# A nanobody against a DUF2147 domain-containing protein

The binder covers a stretch of β-sheet and its neighbouring loops on a DUF2147 domain-containing protein from a Bacteroidota bacterium. This surface mixes aromatic and aliphatic side chains with charges of both signs.

Target sequence: MKSQRLIGILFILMAGKGVPAQSIEGVWKGTSSCQIKSSPCRDEIVVYHISKDSTGKSYEVIANKMVEGKEEHMGTLNFTYDDKQKVFVSVDSARNARWDFKLTGNAMKGTLMYKGDLYRLVDVKKEN

Starting nanobody: QVQLQESGGGLVQAGGSLRLSCAAAGRTFSIYYMGWFRQAPGKEREFVGTMSSNGRELYYADSVKGRFIISRDNAKNTVYLQMNSLKPEDTAVYYCAAIKKRGFGLVEETYWGQGTQVTVSS

Predicted starting complex, target first:
């Protein structure tokens, strides 16, 4: 009987089909730390809600912060993702601002550069 | 555009209290985070505390928690800083700030008052 080879074929097919692509969509939570202490910028516990936008070509990121155990809305930005380089970016040229995140497994670490200065360091993880 | 005028500074003995006021003129007061900062001679300006426009977000520096209380009266376009149990290290020029925030934690604009001197003698 060729049961071992049939099991091997099934494992190969299941292994190839059972490895999910890394998904950016979902809820990411962590910290956003201010780098300019003399400014009104304050450290935040952030929650990012990420979904594909209506075009399917970029992502909508709804940014909230935690205030007394509850989410408060801060804003919404569109981001693009380079799957080859694992980089997640939003640029606001009018305000000279750039969010730049590196995706590694279930974590995103990144920066906000504002008017040429490092403004925030961000460290978030995907929630289950 | 917002114009801010602080008042209530002065000389007080350690352990005493002062109440600072900051009157806002111009645009709608209720859209801004209001804050207090201070600067001692030879030091950088430091954060004291901020309050959101609806009063639900309230932050204090560790050095003032439990001693200082921020409040606001939107009908009078005024924010207050009640300073209790004052210490010599609280001596500084205190500045009111009106802070316009943009999403993702960006501070877009900050309007500053002229400052009011607080001196705490030992």
């Amino acid at each position: 009987m060729k049961s071992q080879r049939l099991i091997g074929i099934l494992f190969i097919l299941m292994a190839g089909k059972g490895v999910p692509a890394q998904s950016i969509e979902g809820v990411w939570k962590g910290t956003s730390s201010c780098q300019i202490k003399s400014s009104p910028c304050r450290d935040e516990i952030v929650v990012y809600h990420i979904s594909k936008d209506s075009t399917g070509k970029s992502y909508e990121v709804i940014a909230n912060k935690m205030v007394e155990g509850k989410e408060e809305h801060m804003g919404t930005l569109n981001f693009t993702y380079d799957d080859k380089q694992k980089v997640f970016v939003s640029v606001d040229s009018a305000r000279n601002a750039r969010w730049d995140f590196k995706l590694t497994g279930n974590a995103m670490k990144g920066t906000l550069m504002y008017k040429g200065d490092l403004y925030r360091l961000v460290d978030v993880k995907k929630e289950n | 555009q917002v114009q801010l005028q602080e008042s209530g500074g002065g000389l007080v003995q350690a352990g005493g209290s002062l109440r600072l006021s900051c009157a806002a003129a111009g645009r709608t007061f209720s859209i801004y985070y209001m804050g207090w900062f201070r600067q001692a001679p030879g030091k950088e300006r430091e954060f004291v505390g901020t309050m959101s426009s609806n009063g639900r977000e309230l932050y204090y520096a560790d050095s003032v928690k439990g001693r200082f209380i921020i409040s606001r009266d939107n009908a009078k376009n005024t924010v207050y800083l009640q300073m209790n149990s004052l210490k010599p290290e609280d001596t500084a020029v205190y500045y009111c700030a009106a802070i316009k925030k943009r999403g993702f934690g960006l501070v877009e604009e900050t309007y500053w008052g002229q400052g009011t001197q607080v001196t705490v003698s030992s």

Numbering runs sequentially along each chain, not by an antibody scheme. All structures and binding effects here are computed predictions, plausible but unmeasured.

At the start, the binder's CDR3 reaches from the target's P40 to its W99, while CDR1 and CDR2 meet the target's K65 and E72. Each variant is built on the working design, the best so far, and its edits are dropped unless it improves on that design. Edited residues are always the binder's, and their contact partners the target's.

## CDR3 and the sheet

G105I replaces a CDR3 glycine whose backbone hydrogen-bonds to R120. Flag on G105I: possible affinity gain, so it enters the working design. The pose shifts, and I105 lies against D92, R95 and A97, with a backbone hydrogen bond to W99. The added side chain probably supplies nonpolar contact that glycine cannot.

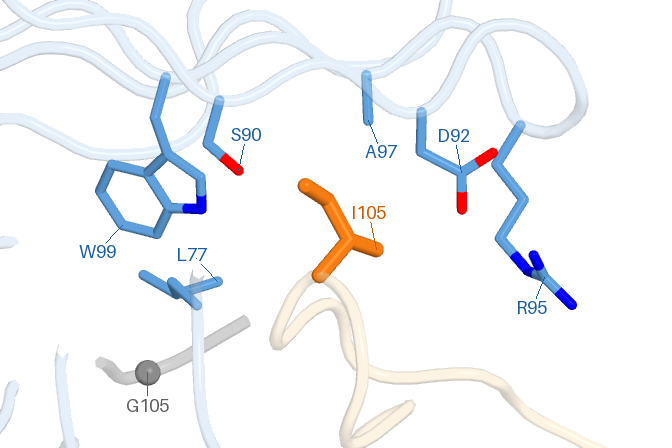
G105I near the target's D92, R95, A97 and W99, with the old binder overlaid on the new pose, the old residue gray, the new orange and the target blue. Here and below, any dashes link polar atoms that lie close in one sampled model; the text goes by what most predictions agree on, which may be fewer bonds.

The next variant combines I99V, K101L and F104L in CDR3. I99 touches P40, K101 pairs with E44 and lies on M74, and F104 meets D92. For this binder, the trio is predicted to hinder binding. V99 keeps P40, but L101 has no steady partner and L104 only grazes the surface. This combination may give up contacts without replacing them.

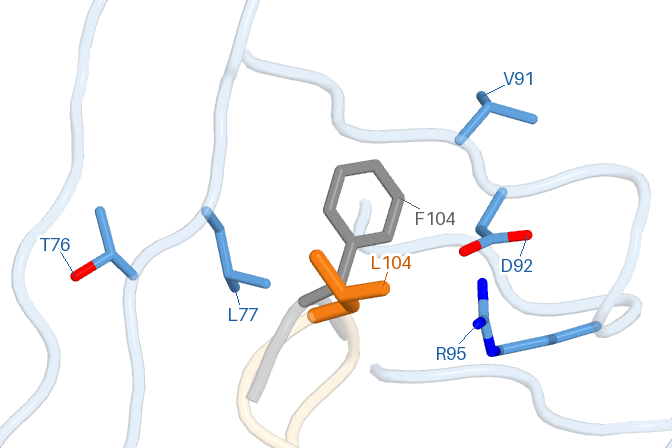
F104L beside the target's T76, L77, D92 and R95.

E57V alters a CDR2 salt bridge to K65, while L106S changes a leucine seated among M74, G75, L77 and W99. By the model's reckoning, this variant is a much weaker binder than the working design. No reliable pose emerges. Losing the charge pair or putting a hydroxyl in a nonpolar hollow could each be responsible.

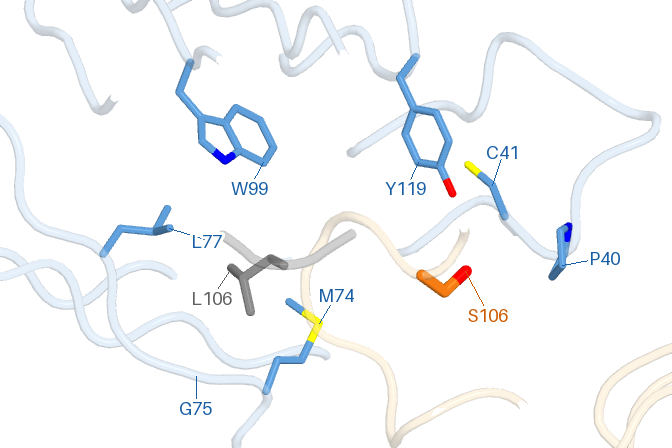
L106S overlaid on the earlier pose, near the target's M74, L77 and W99.

## CDR3 from P40 to M74

V107Y, E108W and E109Q change consecutive residues. V107 rests on Y114; E108 touches P40 and C41 and bonds to Y119 and R120; E109 pairs with R95. Flag on these edits: possible large affinity loss. The binder cannot be placed with confidence. Two bulky additions and two lost charges may be too much together.

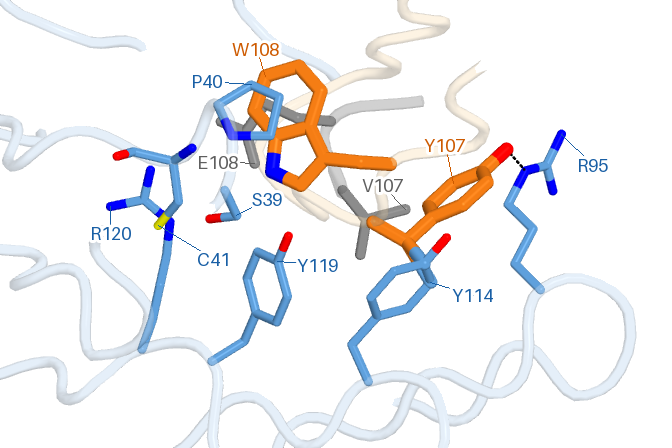
E108W and V107Y near the target's P40, C41, Y114 and Y119.

Y33P, K101R and L106F act on the CDR1 hydrogen bond to K65, the salt bridge to E44 and the hollow by W99, respectively. For this binder, the set is expected to hinder binding. R101 keeps E44 but sits near the positive K65 and R120, F106 reaches A63, and P33 loses steady contact. The binder's G103 also loses its backbone bond to T76. Lost hydrogen bonds may outweigh the extra packing.

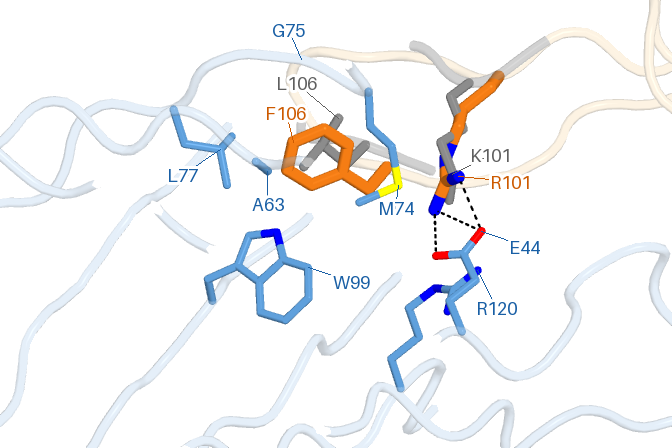
L106F and K101R with the target's E44, A63, M74 and W99.

I99V and K101L return, at the P40 and E44/M74 contacts, now with G103S at the glycine bonded to T76. By the model's reckoning, this variant is a stronger binder, and it becomes the working design. V99 holds P40, L101 lies on M74, S103 brushes the strand, and the binder's R56 regains a salt bridge to E72. Leucine may suit methionine while removing a positive charge near R120. Since I99V and K101L earlier lost alongside F104L, the third edit evidently matters.

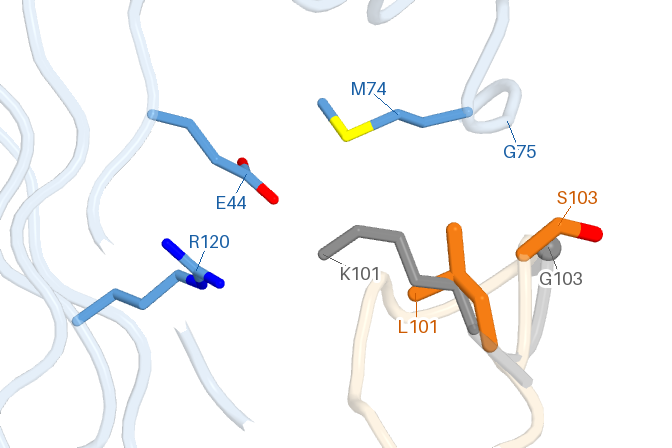
K101L and G103S near the target's E44, M74, G75 and R120.

R102E reverses a charge lying against R95, L106Y enlarges the leucine on M74, L77 and W99, and E109Q neutralizes a residue that skims Y114. Flag on this trio: possible steep affinity loss. No dependable pose is found. Any benefit of charge reversal may be masked by tyrosine fitting the hollow poorly.

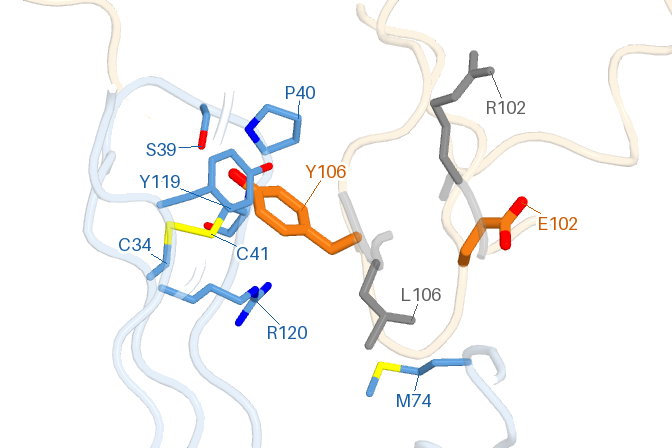
L106Y and R102E overlaid on the earlier pose, with the target's P40, M74, Y119 and R120.

## The hollow beside W99

L101V and L106I put β-branched residues in place of two leucines, the first on M74 and the second on M74, L77 and W99. For this binder, the pair is predicted to hinder binding severely. In a different pose, V101 hardly reaches M74 and I106 moves to L112 and Y114. Shape, beyond hydrophobicity alone, seems to matter here.

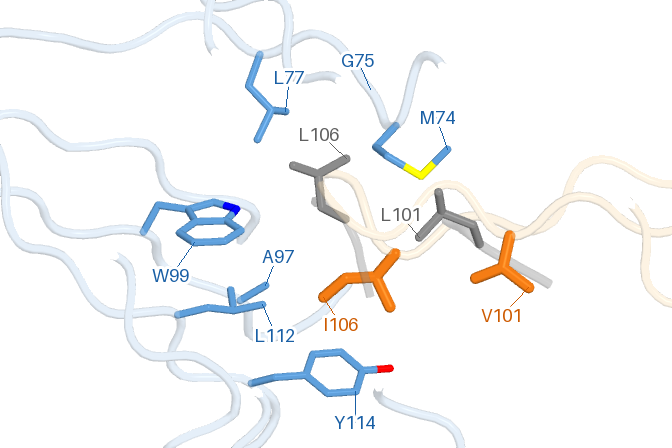
L106I and L101V with the target's M74, W99, L112 and Y114.

F104A, I105G and L106I rework the CDR3 tip, where F104 touches R95, I105 covers D92, R95 and A97, and L106 occupies the hollow. By the model's reckoning, this variant is a far weaker binder. Its placement is uncertain, probably because so much nonpolar surface is removed or reshaped.

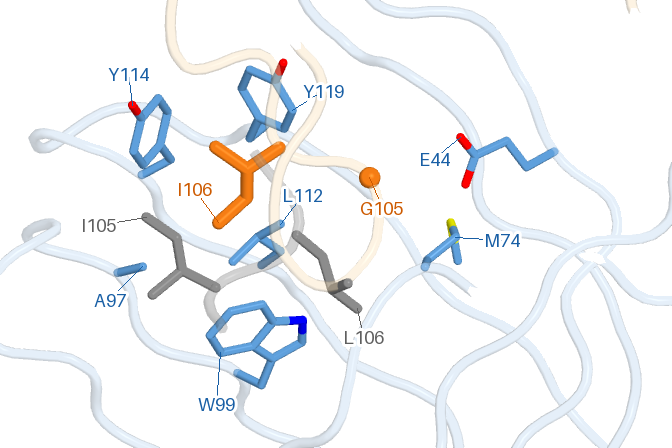
L106I and I105G near the target's M74, A97, W99 and Y114.

## The P40 loop and the K65 side

F104L changes the ring against R95. E108W replaces a glutamate that touches C41 and bonds to Y119 and R120, but lies near the negative E44. Flag on the pair: possible affinity gain, and both edits are carried forward. W108 covers P40 and C41 and keeps the backbone bond to Y119, while L104 makes only slight contact. Ring packing and relief of repulsion may repay the lost salt bridge, though neither edit is isolated.

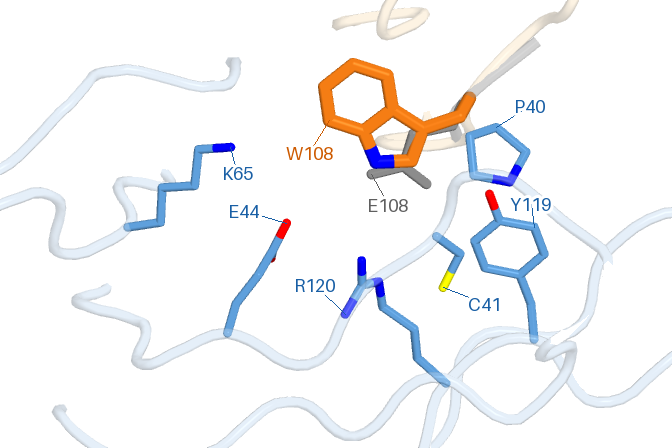
E108W among the target's P40, C41, E44, Y119 and R120.

Y33F removes the hydroxyl bonded to K65, and K100L changes a CDR3 residue with no steady partner. For this binder, the two are expected to hinder binding. F33 scarcely meets K65, L100 finds no partner, and the binder's W108 slips off P40. The missing hydrogen bond is a plausible cost.

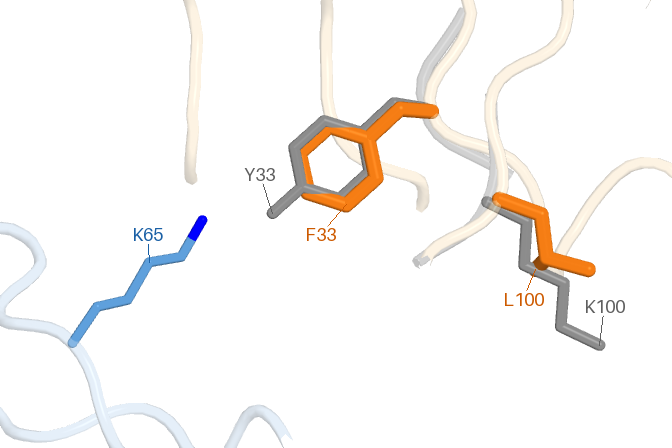
Y33F and K100L, with the target's K65.

## CDR2 and CDR3 together

N54D and Y59F alter CDR2 residues that graze E72 and lie on R42, respectively. I105T accompanies them, at the isoleucine now also touching Y114. By the model's reckoning, this variant is a much weaker binder. It has no trustworthy pose. Aspartate may be repelled by E72, and threonine offers less nonpolar surface than isoleucine.

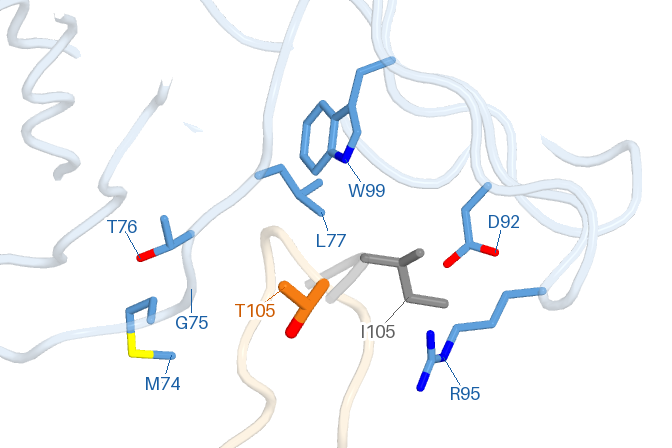
I105T near the target's L77, D92, R95 and W99.

Y59T, L101I and L106W change the contacts with R42, M74 and the hollow, respectively. Flag on this set: possible major affinity loss. T59 leaves R42 and I101 stays on M74, while W106 reaches deeper, to Y48, V61, A63 and F79. These added contacts do not explain the result, and a fuller pocket is no guarantee of improvement.

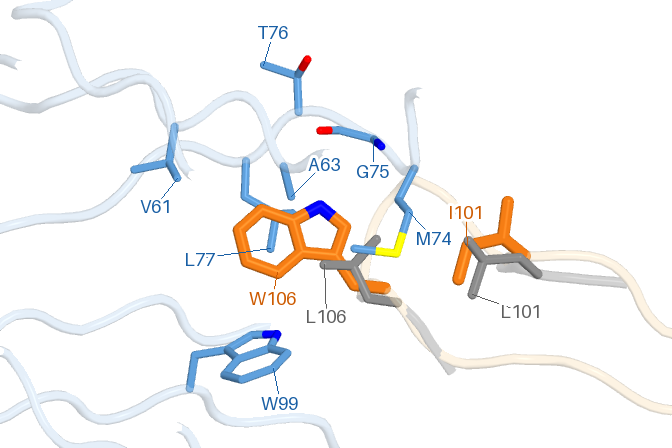
L106W and L101I with the target's V61, A63, M74, L77 and W99.

E57G, V99P and S103Y replace the partner of K65 and V67, a contact with P40, and the serine brushing M74 through L77. For this binder, the combination is predicted to hinder binding greatly. The pose is unresolved. The lost salt bridge, proline's backbone constraint and tyrosine's bulk are all candidates.

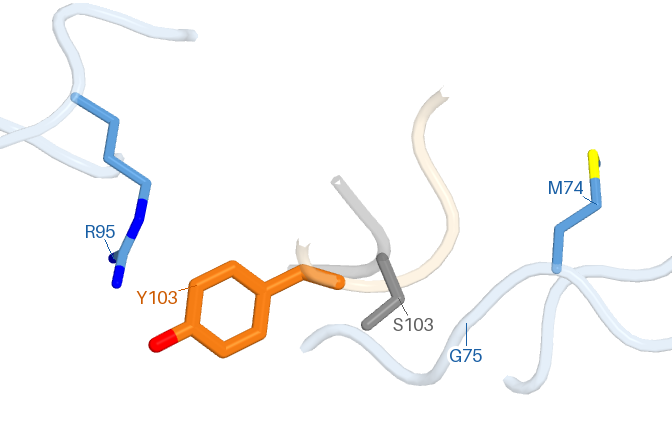
S103Y overlaid on the earlier pose, beside the target's M74, G75 and R95.

## Around K65 and Y119

Y33F now comes alone, again at the hydrogen bond to K65. By the model's reckoning, this variant is a weaker binder. F33 has no steady contact, which suggests the hydroxyl is useful in this setting.

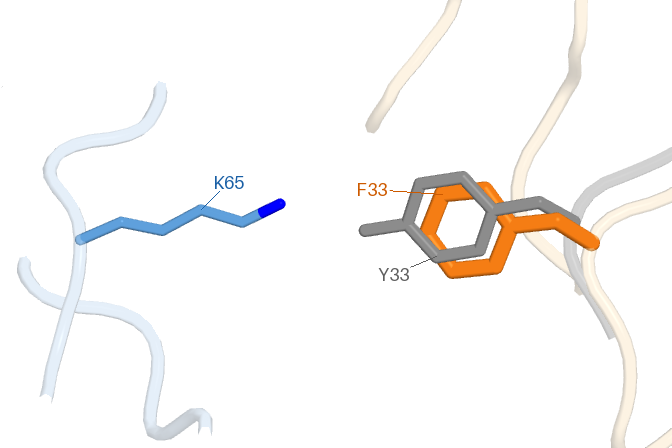
Y33F beside the target's K65.

W108I replaces the ring on P40 and C41, at the residue whose backbone bonds to Y119. Flag on W108I: possible large affinity loss. No credible pose remains. A short, β-branched side chain may neither cover the loop nor suit the local backbone.

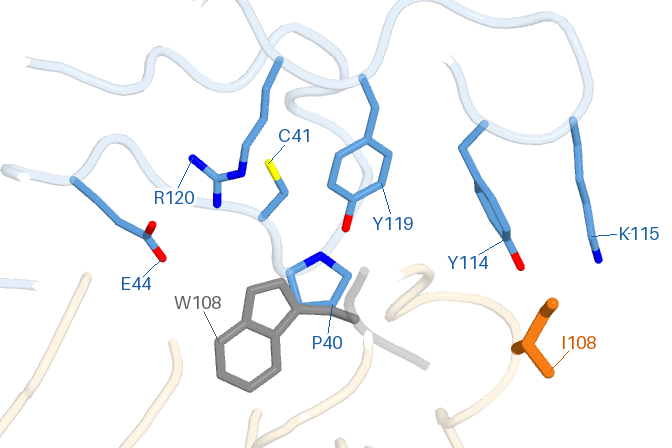
W108I overlaid on the earlier pose, near the target's P40, C41 and Y119.

F29S, Y33F, K100L and T110V come together. F29 in CDR1 and K100 lack steady partners, Y33 bonds to K65, and T110 in CDR3 only skims P40. For this binder, the four are predicted to help binding, and all join the working design. V110 settles on P40, while S29 and L100 stay unengaged and F33 grazes K65. The binder's Y32 gains E72 and M74, and its R56 gains E68. Because Y33F with K100L lost before, adding F29S and T110V appears to make the difference, perhaps through these new contacts.

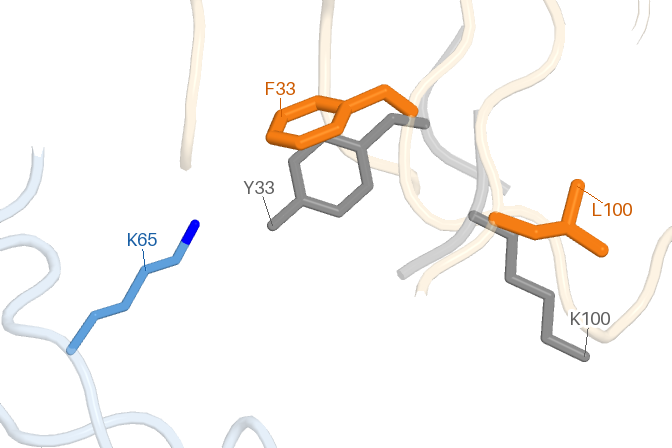
Y33F and K100L, shown with the target's K65.

W108P replaces the tryptophan, which now touches M74 as well as P40 and C41. By the model's reckoning, this variant is a far weaker binder. P108 touches Y119 and bonds through its backbone to Y114, but the loop contacts and the bond to Y119 disappear. Proline's lack of both an aromatic ring and a backbone NH may account for this.

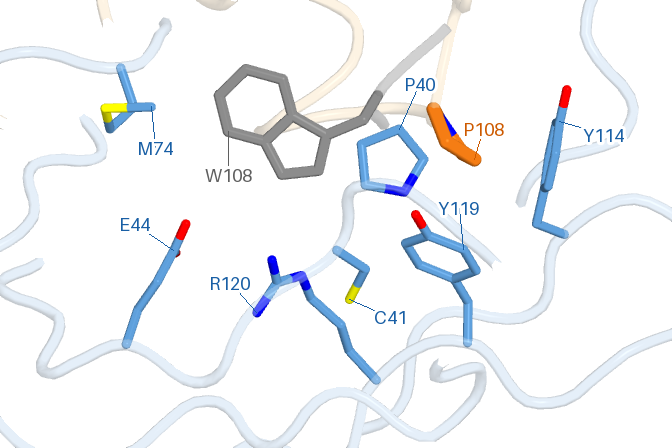
W108P among the target's P40, C41, M74, Y114 and Y119.

## What this target wants

The best design carries F29S, Y33F, I99V, K100L, K101L, G103S, F104L, G105I, E108W and T110V. It has a confidently modelled interface and is predicted to bind far better than the start.

Final sequence: QVQLQESGGGLVQAGGSLRLSCAAAGRTSSIYFMGWFRQAPGKEREFVGTMSSNGRELYYADSVKGRFIISRDNAKNTVYLQMNSLKPEDTAVYYCAAVLLRSLILVWEVYWGQGTQVTVSS

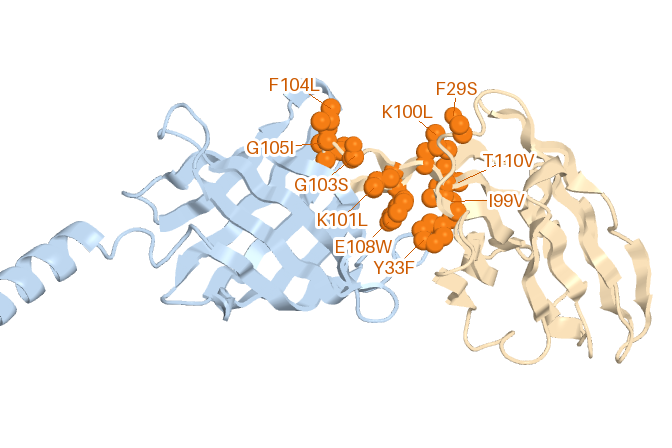
The final complex, with the target pale blue, the binder pale orange and side chains that differ from the start as orange spheres.

The predictions favor a largely nonpolar CDR3. Single edits support the binder's I105, against the target's D92, R95 and A97, and its W108, over the target's P40 and C41 with a backbone bond to Y119. They also favor leucine at binder position 106, among the target's M74, L77 and W99. Every replacement there loses, although always alongside other edits.

Around this core, the favored design lays L101 on the target's M74, V107 on its Y114 and Y119, and V99 and V110 on its P40. At the rim, the binder's E57 pairs with K65, its R56 and Y32 meet E72, and its Y59 and framework F47 lie on R42.

The predictions argue against isoleucine or proline at binder position 108 and against Y33F alone. Less directly, they discourage shrinking I105, reshaping L106 or removing the charge of E57.